User: The target is a Rap1a immunity protein domain-containing protein from Rhodobacterales, possibly just one domain of it.

Target sequence: MTVYQLLGALGDTAERGDVGNYLRGIIRKELASETPAFCPQDGQGRVDATALRDFALAKAPATADQKDMAARAVIIGYLEREYPCR

Starting antibody Fv: VH: QVQLQQSGAELVKPGASVKLSCKASGYDFTDLKMYWVKQRPGQGLEWIGEIDPKDGETNFNEKFKSKATLTVDKSSSTAYMQLSSLTSEDSAVYYCTRGKDMEYWGQGTLVTVSA VL: DIQMTQSPASLSVSVGETVTITCRASENIYGVLAWYQQKQGKSPQLLVYAAEDLNDGVPSRFSGSGSGTQYSLKINSLQSEDFGSYYCQHYLRNPYTFGGGTKLEIK

Predicted complex (target, then binder):
């Protein structure tokens, strides 16, 4: 999935549909790994669709860049910023 | 082939200490953290803590922080757990296990604390 | 700490039956959950990691599922070698707590 596809699939929430399943899969695999890039704490870990969209647009403001950029790396970067491991 | 070989059963008095060993083979000892798990009859499984063999850094379940001390000897690929101030509550089988998902387990060491 | 509530505590079933064991976390664990089998007098053995991924060598009659706070281990067409105890564990953050276990016995 590219950033362009991610931005097109995001609605007012990141929790439902195919985008929700995609995000949950990325989160599951990263957090189950030996050294996760991000560390949610008590009650943390929800993905805010607006905040993720804004982060992705900041990383890839031009449509051409969005079409050439992998969504996974941007999603992990966003989560790393929001939920840093101490 | 990955193996975790644990030391033999221990019969000890209350108030004593015991040091259990876990010798690793079949992989690079410093690649993955070592974990320790307690199993008492009827009490299930309890996570004790972890040690990173690269630098000896430890993290403990708060319940075991004053009970257990974890160390490693990189030259012998061996992890150790010392249990101090033993009581009857410490009578259990203790396992070492490797990796966050605990794919490989030692055979367990029975510790019996008896007056 | 994240509590893991496992049910049932025991089951008495026949070979060939299908069983489901459940585990509930006190908070979202994002699928960072493992299932273990322990036969009498043996060490636990990893069956499933990351909620749904089978460990190498585990028969396909085992499957894990779930998300958020609710997780399940399913055993289709139970075999005689499947009797023993089963445990779930989250490994999201310290402490990595286990469920209370399920003893699976032959009827």
């Amino acid at each position: 999935m590219t950033v362009y596809q991610l931005l097109g699939a995001l609605g007012d929430t990141a929790e439902r549909g195919d985008v929700g399943n995609y995000l949950r899969g990325i989160i599951r695999k990263e957090l189950a790994s030996e050294t996760p890039a991000f560390c949610p704490q008590d009650g943390q870990g929800r993905v805010d669709a607006t905040a993720l969209r804004d982060f992705a647009l900041a990383k890839a403001p031009a449509t051409a860049d969005q079409k050439d950029m992998a969504a996974r790396a941007v999603i992990i970067g966003y989560l790393e910023r929001e939920y840093p491991c101490r | 082939q990955v193996q975790l070989q644990q030391s033999g059963a221990e019969l000890v008095k209350p108030g004593a200490s015991v040091k259990l060993s876990c010798k690793a083979s079949g992989y690079d000892f410093t690649d993955l953290k070592m974990y320790w798990v307690k199993q008492r009859p009827g009490q299930g499984l309890e996570w004790i803590g972890e040690i990173d063999p690269k630098d000896g850094e430890t993290n403990f379940n708060e319940k075991f922080k004053s009970k257990a001390t974890l160390t490693v000897d990189k030259s012998s690929s061996t992890a150790y757990m010392q249990l101090s101030s033993l009581t009857s509550e410490d009578s259990a089988v203790y396992y070492c296990t490797r990796g966050k998902d605990m794919e490989y387990w030692g055979q367990g060491t029975l510790v019996t604390v008896s007056a | 700490d994240i509590q893991m509530t496992q049910s049932p505590a025991s089951l008495s079933v026949s070979v060939g039956e299908t069983v489901t064991i459940t585990c509930r976390a006190s908070e979202n664990i994002y699928g960072v959950l493992a299932w273990y089998q322990q036969k009498q007098g043996k060490s636990p053995q990893l069956l499933v990691y990351a909620a749904e991924d089978l460990n190498d060598g585990v028969p396909s009659r085992f499957s894990g599922s779930g998300s958020g706070t609710q997780y399940s281990l399913k055993i289709n067409s139970l075999q005689s070698e499947d009797f023993g105890s089963y445990y779930c564990q989250h490994y999201l953050r310290n402490p990595y707590t286990f469920g209370g276990g399920t003893k699976l016995e032959i009827k």

Where is the site?

Reply: It spans the target's helical I27, R28, K29, L31 and A32, and loop residues S33, E34, P36 and P40 through G45. Numbering runs sequentially along each chain. All structures and binding outcomes here are computed, not measured.

User: Heavy-chain L32 rests against target E34. Light-chain Y30 lies against target I27, L31, P40 and G45 and hydrogen-bonds to Q44's backbone, while light-chain R93 salt-bridges target D42. Does heavy-chain L32G with light-chain Y30A and R93M undermine binding?

Reply: Yes, severely, in the prediction. No reliable pose emerges, plausibly because packing and a charge pair disappear together.

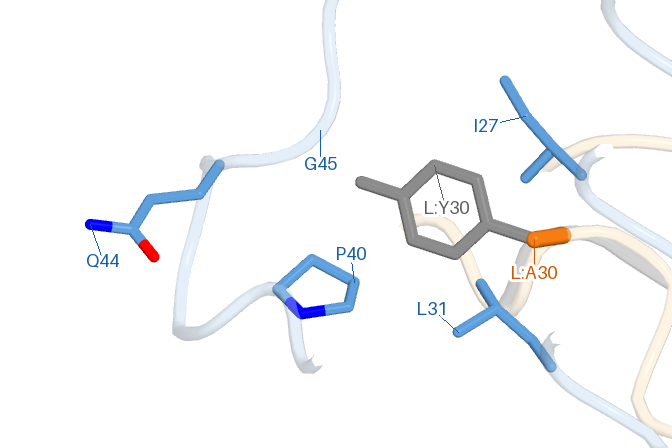
Light-chain Y30A overlaid on the earlier pose near target I27, L31 and P40, with the old side chain gray, the new orange and the target blue. Dashes in these pictures mark polar contacts in a single prediction; only those that persist from model to model count as bonds in the text.

User: How does heavy-chain K33G with light-chain V32G and R93G compare with the running best? K33 grazes target E34, V32 contacts target L31 and A32, and R93 pairs with D42.

Reply: Its predicted binding falls far short, with no dependable placement. Glycines remove side chains and may loosen the loops.

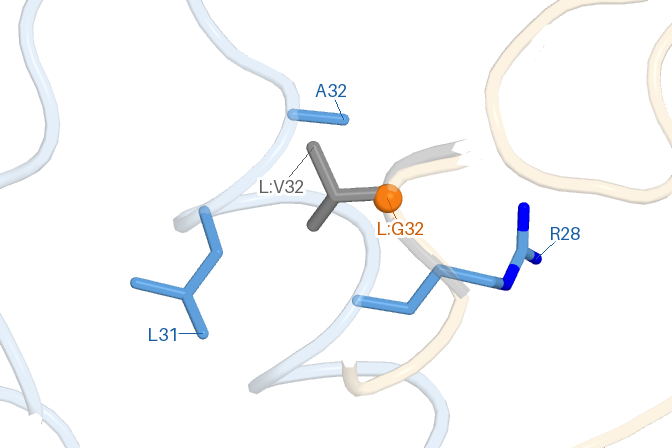
Light-chain V32G overlaid near target L31 and A32.

User: Heavy-chain K100 hydrogen-bonds to the target backbone at L31 and S33, and meets E34 through packing and a backbone hydrogen bond. Does binding survive K100T with light-chain Y30T, which replaces the ring against target I27?

Reply: No, it is predicted to weaken sharply, leaving the pose uncertain. Threonine is probably too short for either job.

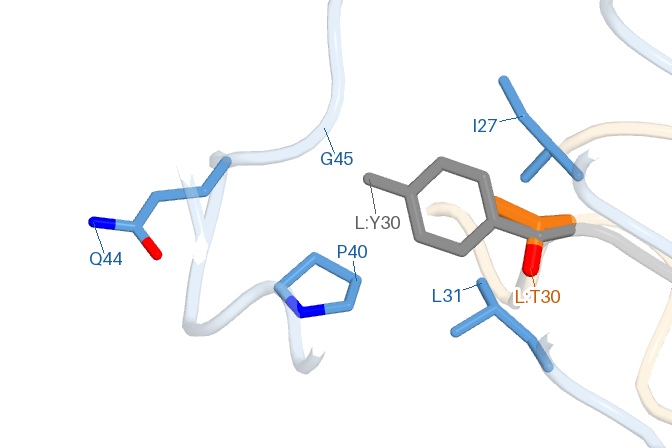
Light-chain Y30T overlaid near target I27, L31 and P40.

User: Would heavy-chain K33P and G99D, where both residues brush target E34, help or hurt alongside light-chain Y30W, beside target P40?

Reply: They hurt modelled binding badly, and no clear pose results. Aspartate may repel E34, proline may distort the loop, or tryptophan may be too bulky.

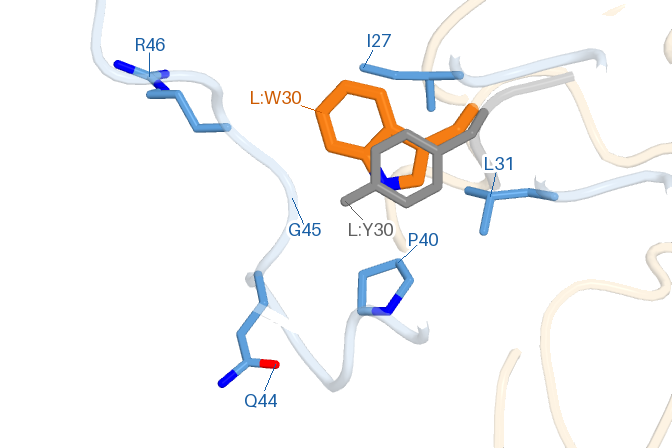
Light-chain Y30W overlaid near target I27, L31 and P40.

User: Light-chain A50 makes a backbone hydrogen bond with target R28. Which way does affinity move with A50Y and heavy-chain K100M, at the lysine bonding to the target backbone?

Reply: Steeply downward, by prediction, without a settled pose. Methionine lacks lysine's hydrogen-bonding amine, and tyrosine may crowd the helix.

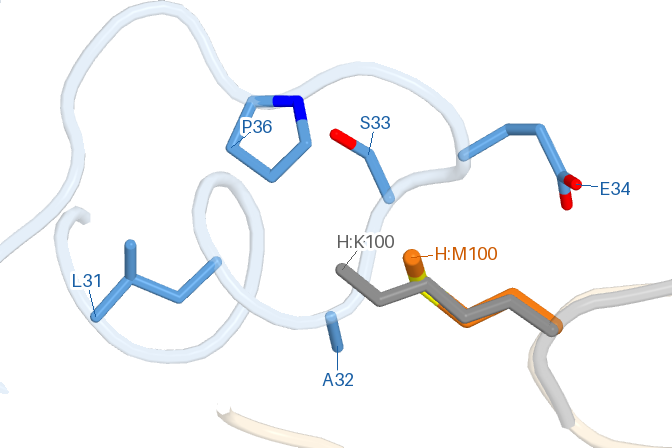
Heavy-chain K100M overlaid near target L31, S33 and E34.

User: Heavy-chain L32 packs against target E34 and Y35 skims it, while light-chain E27 sits near the like-charged target D42. Do L32M, Y35R and E27V undermine the running best?

Reply: No, predicted binding keeps pace, and they are not adopted. R35 salt-bridges E34, but M32 only grazes it, and V27 only brushes D42. Better charge matching may be offset by lost packing.

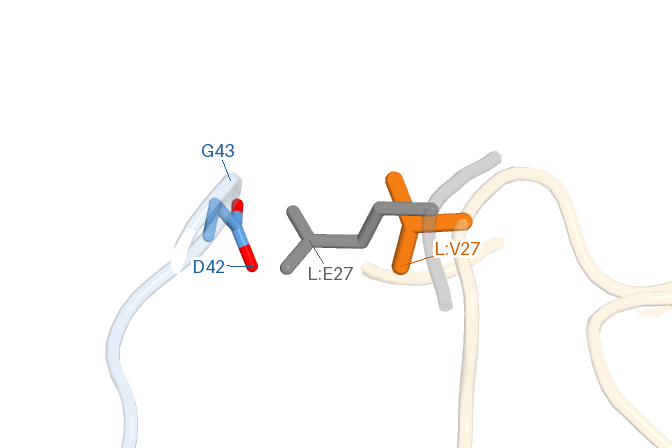
Light-chain E27V beside target D42 and G43.

User: How does light-chain G31W with Y91M compare? G31 just reaches target R28, and Y91 leans on target A32.

Reply: Far below the running best in computed affinity, with no trustworthy pose. Tryptophan may not fit, or Y91's ring may be missed.

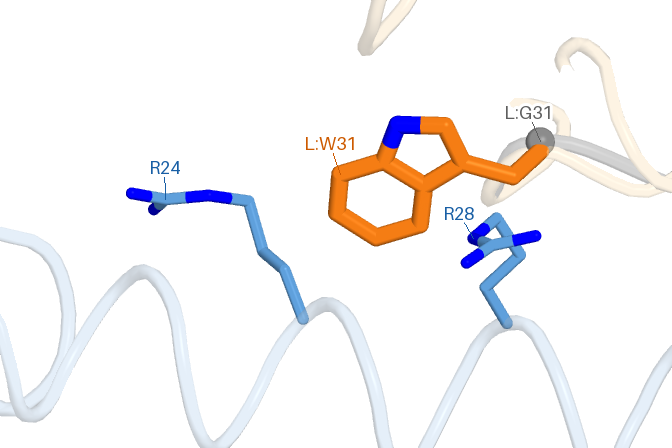
Light-chain G31W overlaid near target R24 and R28.

User: Light-chain V32 and L92 both touch target L31. Does binding survive V32P and L92W?

Reply: No, the model has it much weaker and cannot place the antibody reliably. Reshaping both residues likely spoils their hydrophobic fit.

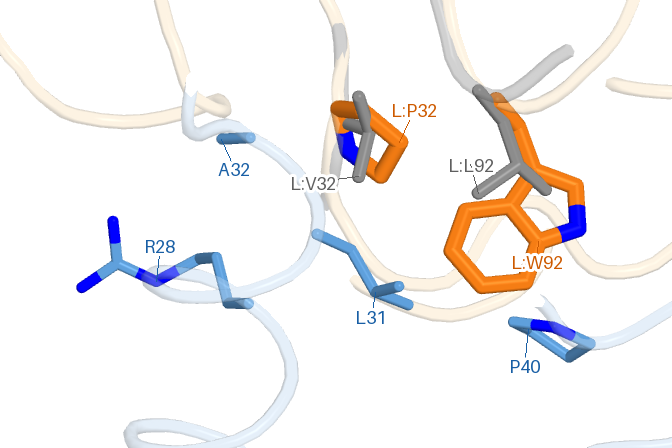
Light-chain L92W and V32P overlaid near target L31, A32 and P40.

User: Would heavy-chain Y35F and G99N, at the fringe of target E34, help or hurt with light-chain A50R, at the backbone bond with target R28?

Reply: They are expected to hurt greatly, and the pose is unresolved. Arginine would bring bulk and positive charge toward target R28 and K29, a possible cause.

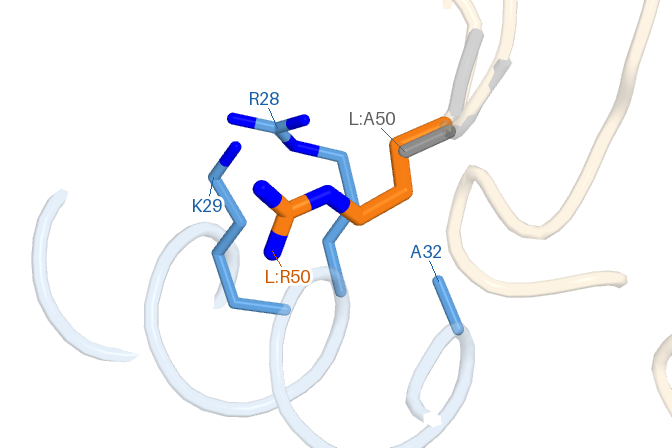
Light-chain A50R overlaid near target R28, K29 and A32.

User: Light-chain E52 packs and salt-bridges with target R28, and light-chain L92 touches target L31. Where does affinity go with E52D and L92T?

Reply: Far down in the model, with no convincing pose. Aspartate keeps the charge but may lack the reach, and threonine offers less hydrophobic surface.

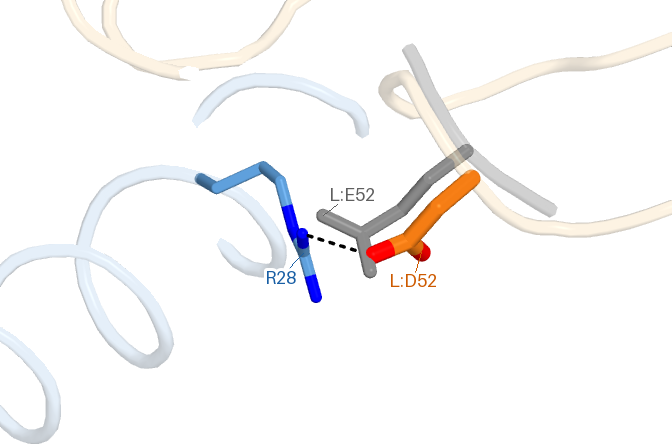
Light-chain E52D beside target R28.

User: Does heavy-chain K100R with light-chain Y30S and Y91D undermine binding? The lysine bonds to the target backbone, and the tyrosines cover target I27 and A32, respectively.

Reply: Yes, predicted binding drops heavily and no firm pose remains. Losing both rings could suffice, so arginine's own effect is unclear.

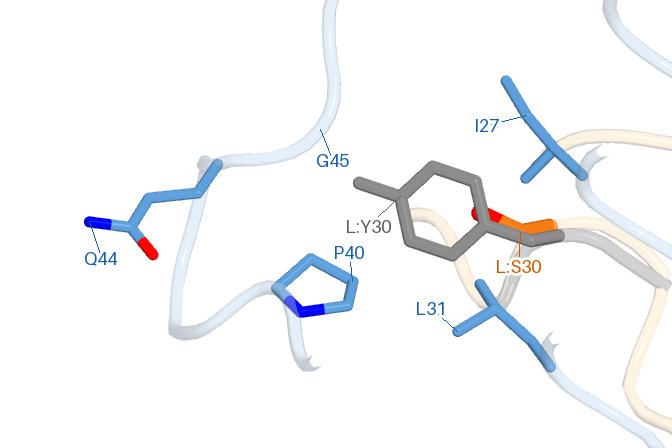
Light-chain Y30S overlaid near target I27, L31 and P40.

User: Heavy-chain D101 and E103 have no lasting target contact. How does D101S with E103D compare?

Reply: It is predicted to outperform the running best, and both mutations carry forward. S101 grazes target E34, while D103 stays clear. Removing a negative charge near E34 may help, though neither mutation is tested alone.

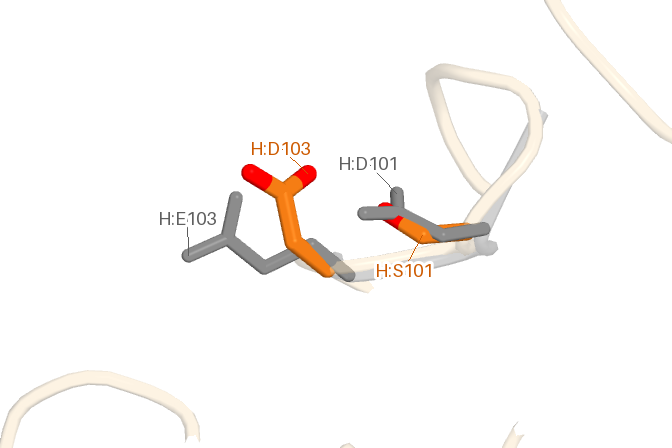
Heavy-chain D101S and E103D, with no target residue close enough to draw.

User: Does binding survive heavy-chain D28T with light-chain L33V and N94T? None of these positions consistently touches the target.

Reply: Yes, and modelled binding improves, making this the running best. The new residues also stay clear, but light-chain E27 gains a hydrogen bond to target G43's backbone. The loops may shift subtly; direct contacts don't explain the gain.

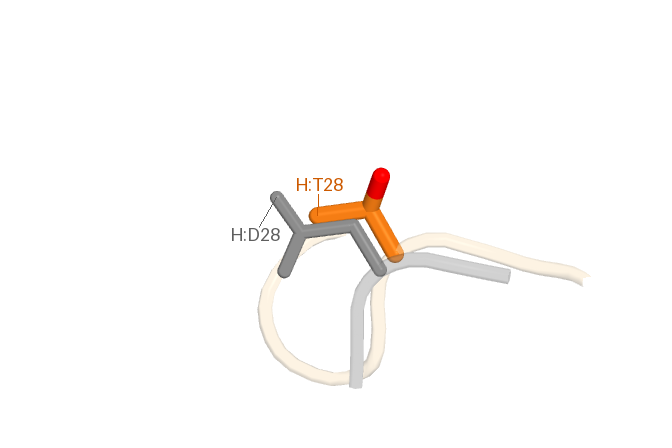
Heavy-chain D28T, with no target residue near enough to show.

User: Light-chain Y30 now hydrogen-bonds to the backbone of target G45 as well as Q44, and light-chain A50 still bonds with R28. Would Y30R and A50V help or hurt?

Reply: They hurt considerably in the prediction, which yields no secure pose. Arginine probably replaces a compact ring poorly, and valine may crowd the helix.

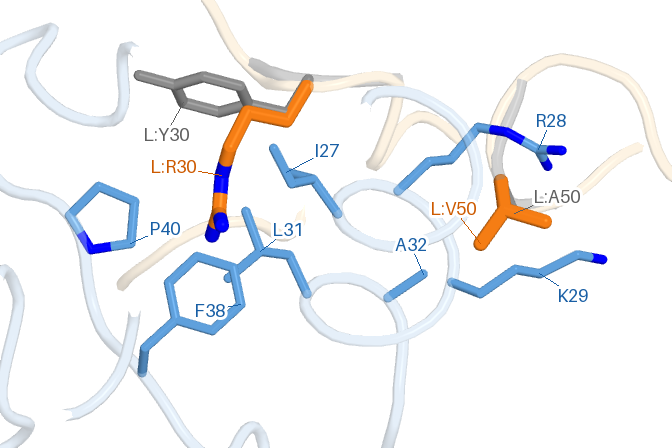
Light-chain Y30R and A50V overlaid near target I27, R28 and L31.

User: Light-chain D53 salt-bridges target R28 and K29, light-chain V32 contacts target L31 and A32, and heavy-chain K100 bonds to the target backbone. Which way does affinity move with D53N, V32I and K100L?

Reply: Sharply downward, as computed, with the placement in doubt. Asparagine cannot form salt bridges and leucine's side chain cannot hydrogen-bond, so the polar anchoring probably suffers.

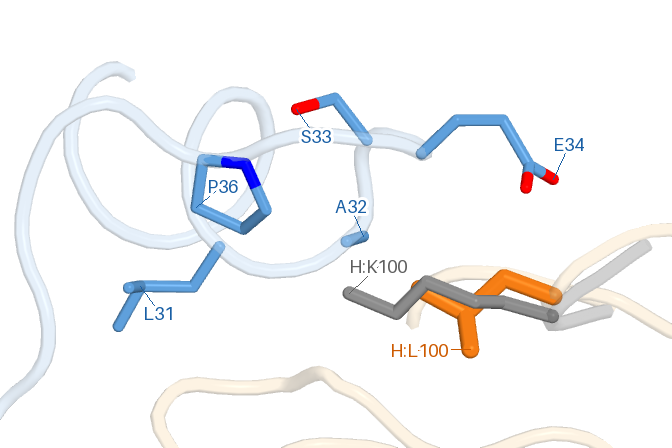
Heavy-chain K100L overlaid near target L31, S33 and E34.

User: Do light-chain Y30H and A51G undermine the running best? Y30 spans target I27, L31, P40, Q44 and G45, and A51 skims target R28.

Reply: No, they build on its predicted binding, and both are kept. H30 retains packing with I27, L31 and G45 and the Q44 backbone bond, but loses P40 and the G45 hydrogen bond. G51 loses touch with R28, and light-chain E27 now packs against target G43. A smaller polar ring may fit better, though A51G could be responsible.

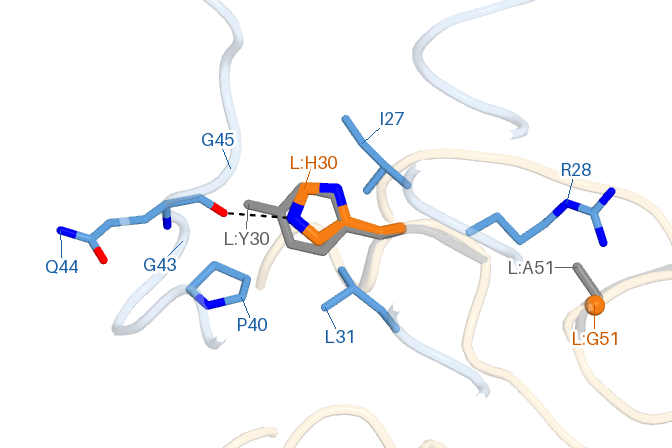
Light-chain Y30H and A51G near target I27, R28, L31 and Q44.

User: How does heavy-chain K100H with light-chain L92Y compare? K100 bonds to the target backbone at L31 and S33, and L92 rests on L31.

Reply: Its expected affinity falls well short, with no reliable pose. Histidine may lack lysine's reach, and tyrosine may be too large.

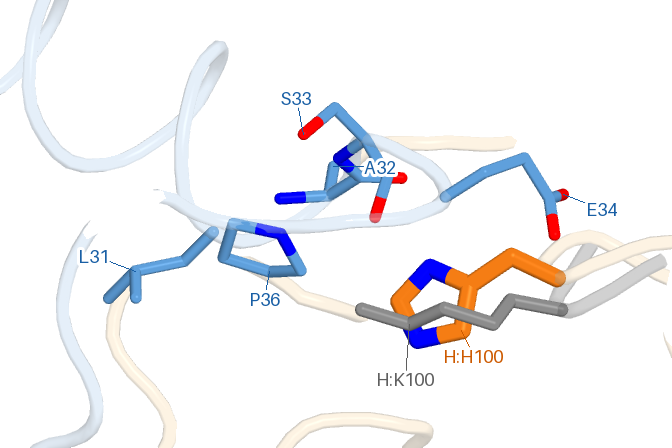
Heavy-chain K100H overlaid near target L31, S33 and E34.

User: Which design is best overall?

Reply: The one with heavy-chain D28T, D101S and E103D and light-chain Y30H, L33V, A51G and N94T. It has a confidently modelled interface and is predicted to bind far better than the start.

Final sequences: VH: QVQLQQSGAELVKPGASVKLSCKASGYTFTDLKMYWVKQRPGQGLEWIGEIDPKDGETNFNEKFKSKATLTVDKSSSTAYMQLSSLTSEDSAVYYCTRGKSMDYWGQGTLVTVSA VL: DIQMTQSPASLSVSVGETVTITCRASENIHGVVAWYQQKQGKSPQLLVYAGEDLNDGVPSRFSGSGSGTQYSLKINSLQSEDFGSYYCQHYLRTPYTFGGGTKLEIK

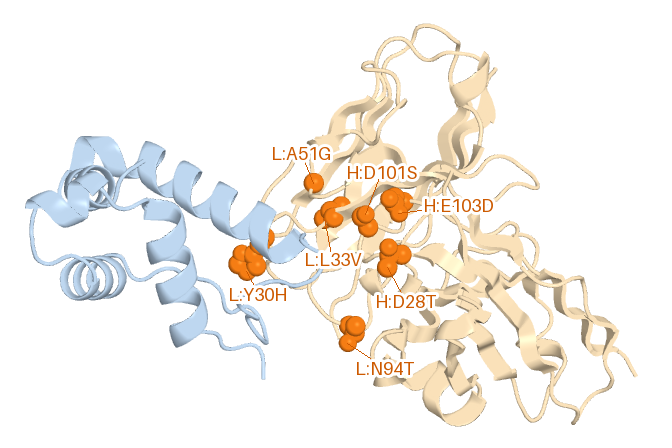
The final complex, target pale blue and binder pale orange, with side chains that differ from the start as orange spheres.

User: What does this target want from a binder?

Reply: The predictions favor lysine at heavy-chain 100, bonding to the target backbone at L31 and S33, and a modest hydrogen-bonding ring, histidine or tyrosine, at light-chain 30. They favor light-chain V32, Y91 and L92 as a hydrophobic cover for target L31 and A32. Charges should be complementary: light-chain E52 and D53 for the target's R28 and K29 patch, and light-chain R93 for D42.

They argue against enlarging light-chain A50, resizing that hydrophobic cover, or replacing heavy-chain K100 or G99. The gains come mostly with modest changes around the interface's edge. Because mutations always come in groups, each single-position preference remains an inference.